Student: The target is a ketopantoate reductase N-terminal domain-containing protein from Tersicoccus phoenicis: MPEGMTFKKRKIAVLGAGVIGQVYAARLHEAGADVTLLARGKRLAELQAHGVRYRCEYPGLEERIVPVPVADIAEPFEVDVVLVAVRSQDLRVALEAVARMGKPIVVTLMHLGGQRAELERTVDP

The starting binder is a nanobody: DVQLQASGGGSVQAGGSLRLSCVASQNLPTNVYMGWYRQVPGSQRERVALIANKYTHYAGSVEGRFTISRDNAKNSIYLQMNNLKPEDSAVYYCRADAGGKYWGQGTQVTVSS

Folding the sequences together gives this model.
């Protein structure tokens, strides 16, 4: 990075790779944001192999691959903002992961119930 | 399955520069992270830099001095290390996350006062 005044893009993590997390990460990625989707286990391996599979809702349904950067939730990953998209039973794992992120701004997506239903129709796992 | 070959280490005086290279045995998707870690004897490997697509992440101790880059056509990543300090002396390892965690052989970097 060159010396002098530069404005750094905010680094965003999406924590949890269910339907909500994948949709938010894909949309942020397509909007040009510096976003990484954090996942674990089989879901991490699948996303590393094929990215987020994203389907258009309108006639002529097309599936496309959005190559969102993905990383293992268990490893340290410093970011400026984390979007928490985990189910309530996974909150303990989420808090442990946030502890490894520095001091990010934390945004929870659990309060977006109506949007969740629409997002689930958008991403076909 | 993925083999990584690291090179470019050596000895340099403080303030100097080195460029490390790491070649993967196969194409890797752009959304998987590749990166550099380093280790001094008696310590755990520490993450230095990561890259996926155009997005990069650096350890605070190297930010502004080190630049990671990726050439997908050559299946390679690079670490440009400028303004080197004695505390940067370590064995540097490249790593790729592609369904598993794959490590290259280390390359020694030695920075003298």

Where do they meet?

Tutor: With each chain numbered sequentially, the binder's Tyr33 lies against target Thr36, Pro69, Val70, Ala71 and Phe77. CDR2 also covers target Pro69 and Phe77, while CDR3 reaches Gln48, Asp72 and Glu75. Every structure and effect on binding here comes from computation, not experiment.

Student: Taking that design as the incumbent, is the Tyr33Phe+Leu50Ile+Tyr55Lys variant going to bind the target worse?

Tutor: Yes, far worse, by prediction. This step removes the Tyr33 hydroxyl that bonds to target Thr36, reshapes a side chain touching target Phe77 and takes a ring off target Pro69. The variant cannot be placed reliably, and no single change can be blamed.

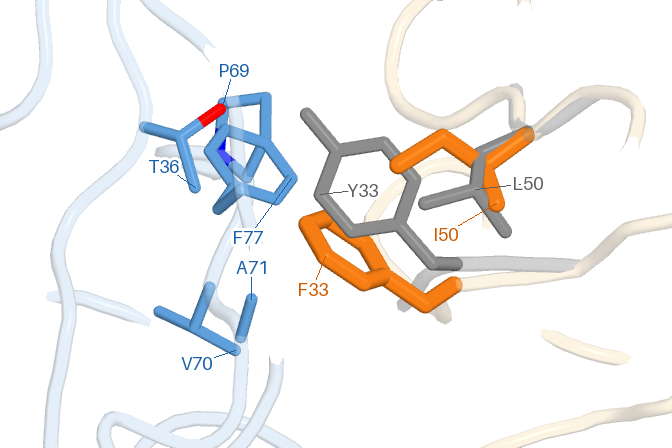
Tyr33Phe+Leu50Ile overlaid on the incumbent near target Thr36 and Phe77, with old side chains gray, new ones orange and target residues blue. These views use one predicted model apiece and draw its polar contacts as dashes; a bond that most other predictions lack is treated as absent in the text.

Student: Is Ala52Ile+Asp97Leu likely to strengthen binding?

Tutor: No, it is predicted to weaken it greatly. Binder Ala52 rests on target Pro69, while Asp97 only grazes target Gln48. Isoleucine may crowd the proline, but there is no dependable structure to check.

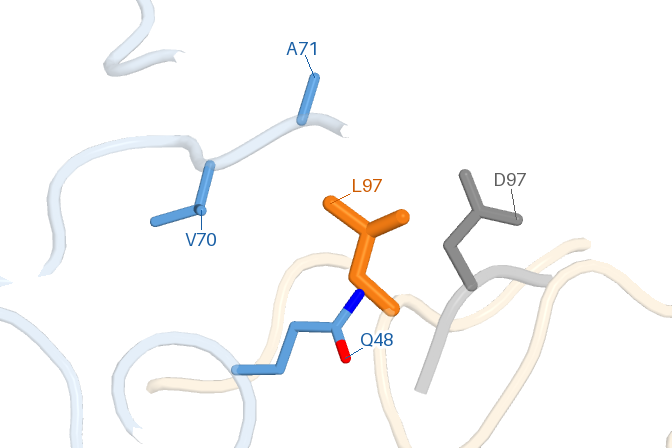
Asp97Leu near target Gln48, Val70 and Ala71.

Student: Does Tyr55Gly help or hurt?

Tutor: It hurts predicted binding badly. This CDR2 tyrosine covers target His29, Ala33, Asp34 and Pro69 and hydrogen-bonds to Ala33's backbone. Glycine presumably forfeits that coverage and loosens the loop.

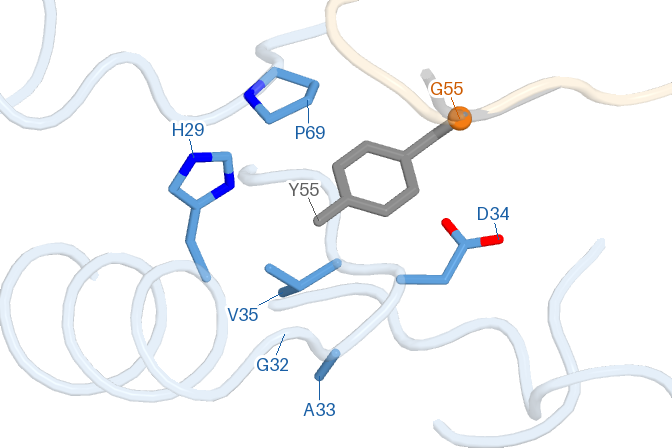
Tyr55Gly overlaid on the incumbent near target His29, Ala33, Asp34 and Pro69.

Student: Is the Ala52Thr variant going to bind worse?

Tutor: Yes, the prediction is far worse. Threonine, like isoleucine, branches close to the backbone, so the space against target Pro69 may admit only something small.

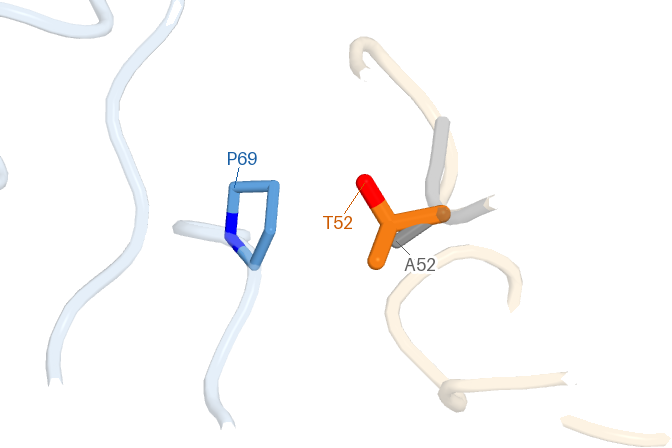
Ala52Thr overlaid on the incumbent beside target Pro69.

Student: Is Val32His+Arg95Asn likely to strengthen binding?

Tutor: No, it is expected to weaken it sharply. Binder Val32 touches target Gln48, and Arg95 forms a salt bridge with target Glu75 that neutral asparagine cannot make. No clear arrangement emerges, and either change could be responsible.

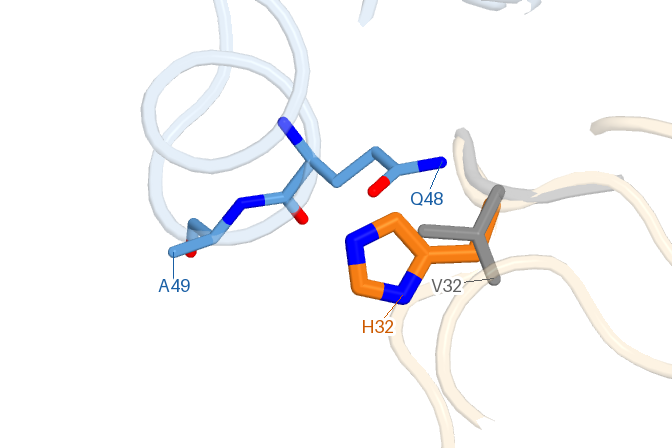
Val32His overlaid on the incumbent near target Gln48 and Ala49.

Student: Does Thr30Glu+Tyr55His+His57Asn help or hurt?

Tutor: It helps, by prediction, and becomes the incumbent. Asn57 keeps the contact with target Phe77 and adds a hydrogen bond to target Glu78's backbone, while binder Tyr37 gains one to target Glu75. Yet His55 retains only target Asp34, Glu30 makes no lasting contact, and binder Asn31 loses its hydrogen bonds. These contacts do not clearly explain the gain.

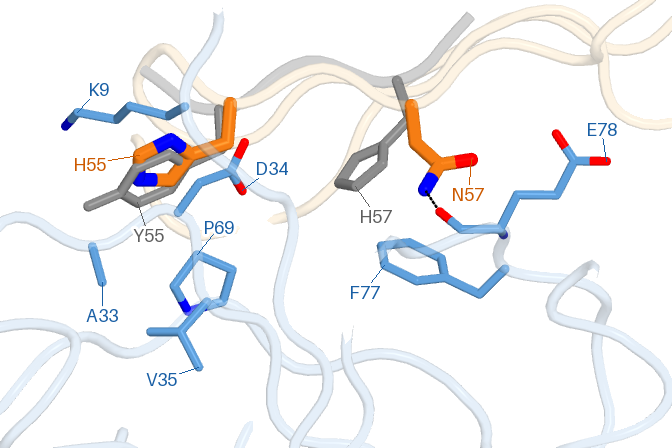
Tyr55His+His57Asn near target Asp34, Pro69, Phe77 and Glu78.

Student: Is the Leu50Ile+Asn57Ser variant going to bind worse?

Tutor: Yes, much worse in the model. Both replaced residues lean on target Phe77. Isoleucine's earlier branch and serine's shorter reach may leave that ring poorly covered, though the variant's placement is uncertain.

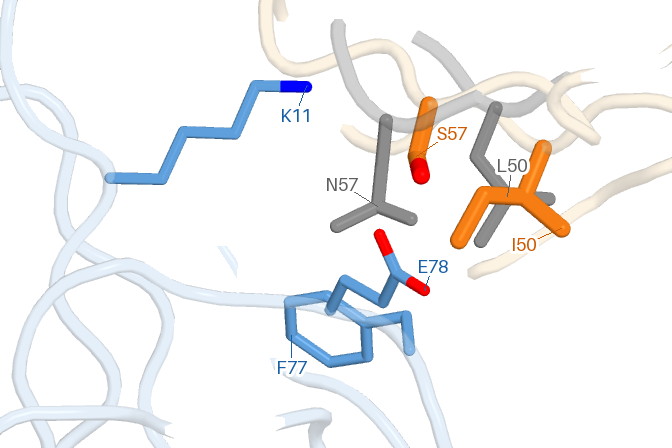
Leu50Ile+Asn57Ser near target Lys11, Phe77 and Glu78.

Student: Is Asn31Gln likely to strengthen binding?

Tutor: Yes, that is the prediction, and it is carried forward. In CDR1, Asn31 is down to touching target Pro67. Glutamine also contacts target Gln48 and Gly51, hydrogen-bonds to Gln48's backbone and restores the main-chain bond with target Val70. Its extra methylene plausibly supplies the reach. Binder Asn53 also gains a bond to target His29, though Tyr37 loses its bond.

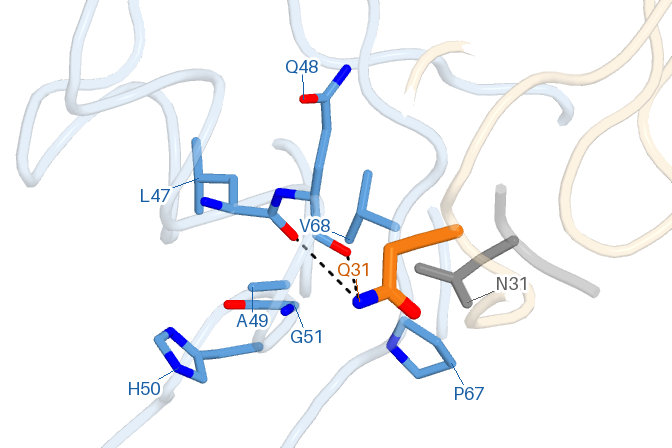
Asn31Gln near target Leu47, Gln48, Gly51 and Pro67.

Student: Does Leu50Phe+His55Tyr+Gly99Asn help or hurt?

Tutor: It hurts computed binding severely. Larger side chains arrive where Leu50 meets target Phe77 and His55 meets target Asp34 and Pro69. Gly99 bonds to target Gln48 through its backbone, which may need glycine's flexibility. Without a trustworthy structure, crowding and strain are only guesses.

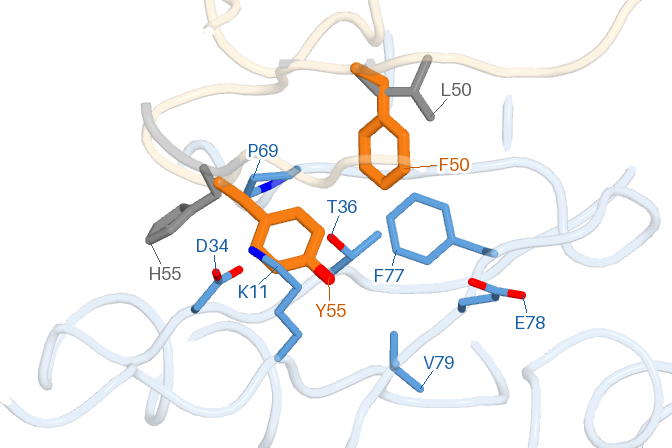
Leu50Phe+His55Tyr overlaid on the incumbent near target Asp34, Pro69 and Phe77.

Student: Is the Asp97Ser+Gly99Pro variant going to bind worse?

Tutor: Yes, it is predicted to bind far worse. Ser97 keeps the backbone bond to target Gln48 and removes a negative charge near target Glu75. But proline, which is rigid and lacks a backbone NH, loses Gly99's bond to Gln48, and binder Lys101 loses its salt bridge with target Asp72. Those losses probably outweigh any relief from repulsion.

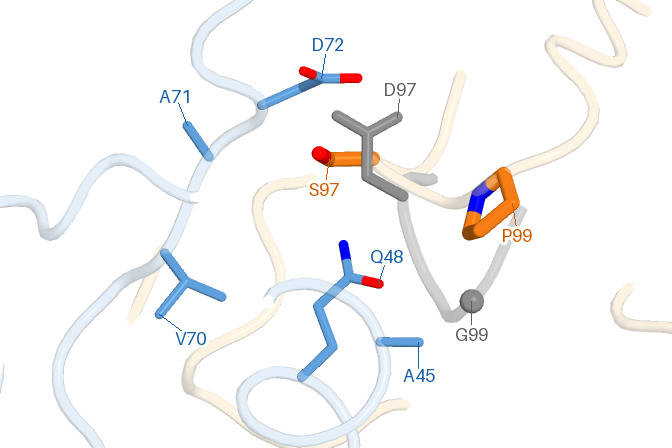
Asp97Ser+Gly99Pro near target Gln48 and Asp72.

Student: Is Ala59Val+Ala98Tyr likely to strengthen binding?

Tutor: Yes, modelled binding improves, making this the incumbent. Ala98 only brushes target Gln48, whereas tyrosine lies against both Gln48 and Ala49 in that helix. Position 59 makes no persistent contact either way, so the ring is the likelier cause, though the step does not isolate it. The gain comes despite binder Arg47 and Asn57 losing their bonds to target Glu78.

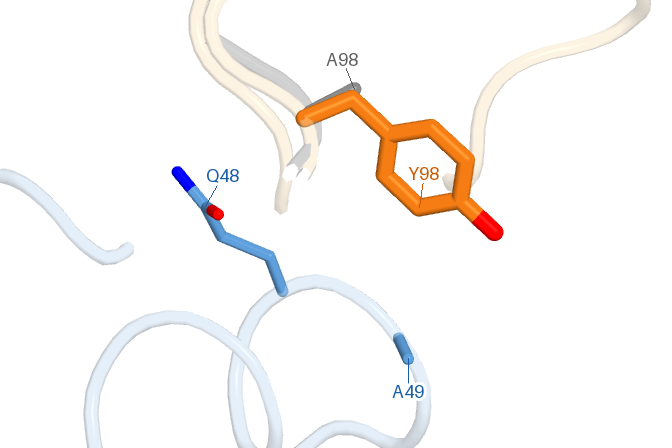
Ala98Tyr beside target Gln48 and Ala49.

Student: Does Lys101Ser help or hurt?

Tutor: It hurts greatly, by prediction. In CDR3, Lys101 forms salt bridges with target Asp72 and Glu75. Short, neutral serine holds on to neither, which suggests this acidic patch needs a long, positive partner.

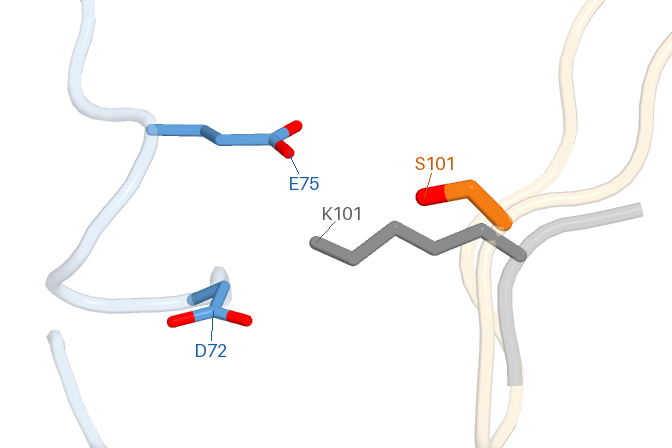
Lys101Ser near target Asp72 and Glu75.

Student: Is the Pro29Phe+Arg95Leu+Tyr98Trp variant going to bind worse?

Tutor: Yes, it is expected to be far worse. Leucine cannot keep Arg95's salt bridge with target Glu75, and the other changes add bulk beside target Gln48 and Ala49. The lost charge is a suspect, but the complex is too uncertain to tell.

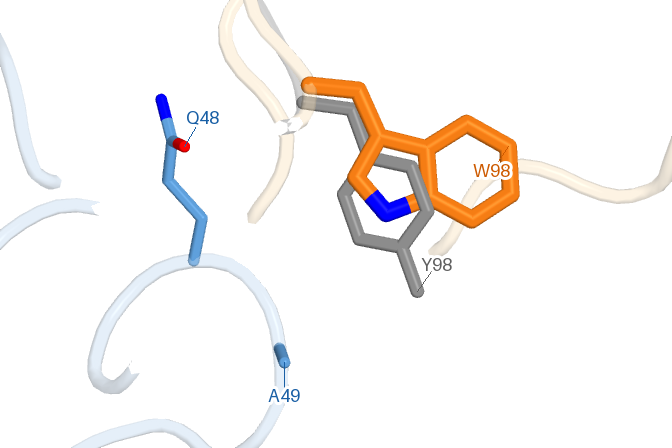
Tyr98Trp overlaid on the incumbent beside target Gln48 and Ala49.

Student: Is Tyr98Arg+Lys101Ala likely to strengthen binding?

Tutor: No, predicted binding falls steeply, with no settled arrangement. The step removes both the ring on target Gln48 and Ala49 and the lysine bridging target Asp72 and Glu75. A positive charge at 98 apparently does not compensate.

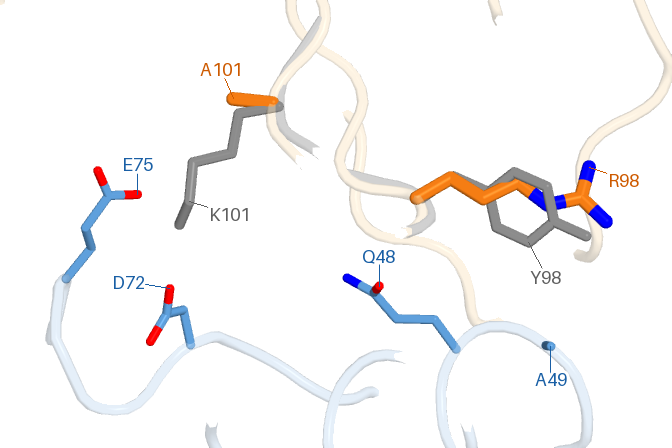
Tyr98Arg+Lys101Ala overlaid on the incumbent near target Gln48, Ala49, Asp72 and Glu75.

Student: Does His55Tyr+Lys101Phe help or hurt?

Tutor: It hurts badly in the model. Phenylalanine has bulk but no charge to offer target Asp72 and Glu75, which fits the other Lys101 replacements. Returning tyrosine to the spot by target Asp34 and Pro69 may also contribute.

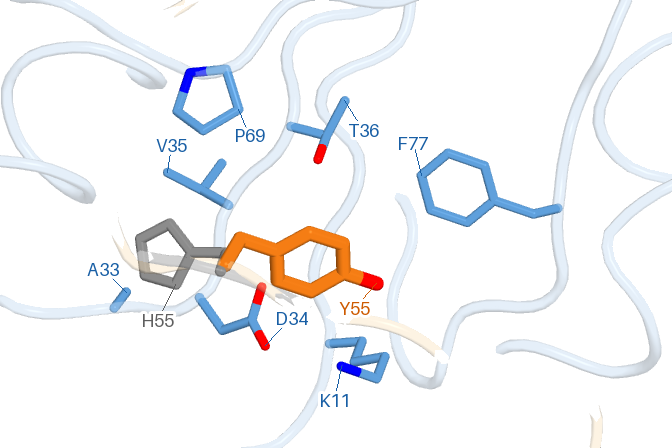
His55Tyr overlaid on the incumbent near target Asp34 and Pro69.

Student: Is the Gln31Ile+Thr56Arg+Asn57Leu variant going to bind worse?

Tutor: Yes, computed binding is far worse. Ile31 still touches target Gln48 and Pro67 but cannot make glutamine's hydrogen bonds to the backbone of target Leu47 and Gln48. Arg56 loses threonine's backbone bond to target Lys11, while Leu57 keeps asparagine's contacts. Elsewhere, binder Leu50 comes off target Phe77, and new bonds from binder Arg47 and His55 apparently cannot offset the losses.

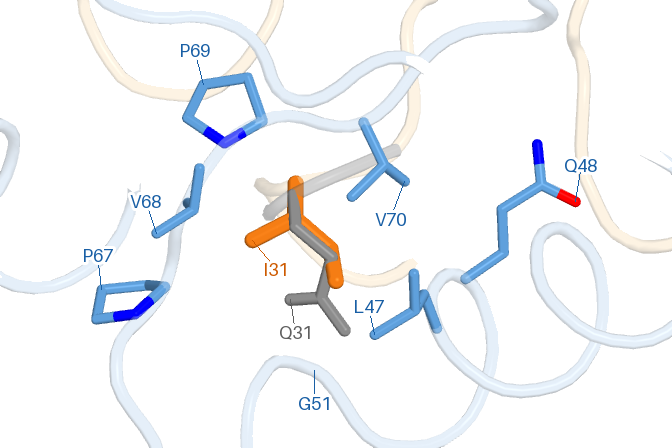
Gln31Ile near target Leu47, Gln48, Pro67 and Val70.

Student: Is Pro29Ser+Glu30Asp+Tyr98Ala likely to strengthen binding?

Tutor: No, it is predicted to weaken it greatly. The step strips the ring from target Gln48 and Ala49, shortens the side chain now touching target Pro67 and may loosen CDR1 by removing a proline. No reliable structure separates these effects.

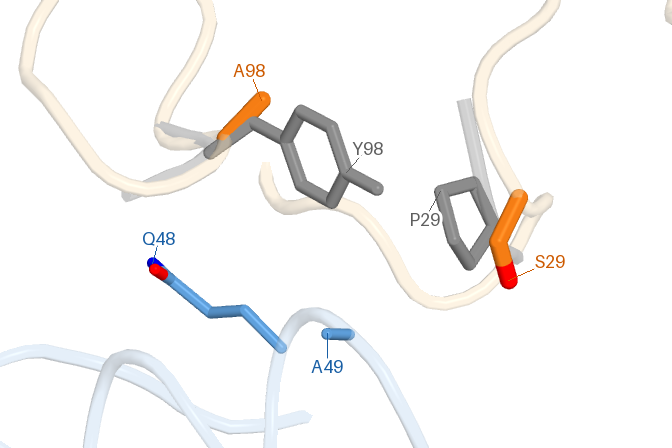
Pro29Ser+Tyr98Ala overlaid on the incumbent near target Gln48 and Ala49.

Student: Which design is best overall?

Tutor: The one carrying Thr30Glu+Asn31Gln+Tyr55His+His57Asn+Ala59Val+Ala98Tyr. Its interface is modelled with confidence, and it is predicted to bind far better than the start: DVQLQASGGGSVQAGGSLRLSCVASQNLPEQVYMGWYRQVPGSQRERVALIANKHTNYVGSVEGRFTISRDNAKNSIYLQMNNLKPEDSAVYYCRADYGGKYWGQGTQVTVSS

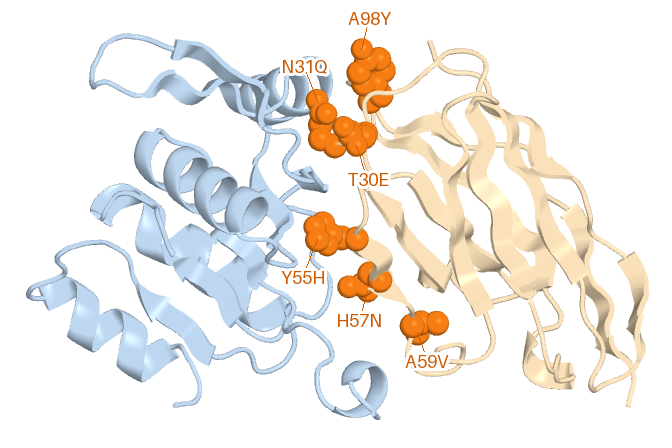
The final complex, with the target pale blue, the binder pale orange and side chains that differ from the start as orange spheres.

Student: What does this target want from a binder?

Tutor: The predictions most directly favor glutamine at 31 to reach the target backbone around Gln48, a small alanine at 52 against target Pro69, and lysine at 101 for target Asp72 and Glu75. Position 55 seems to need a ring over target Asp34 and Pro69, histidine in the best design.

Combined changes give less certain support for binder Tyr33 in the middle of the site, Leu50 and Asn57 on target Phe77, Arg95 opposite target Glu75, and Tyr98 and Gly99 along target Gln48. The predictions argue against branching at 52, glycine at 55, proline at 99 and removing CDR3's positive charges.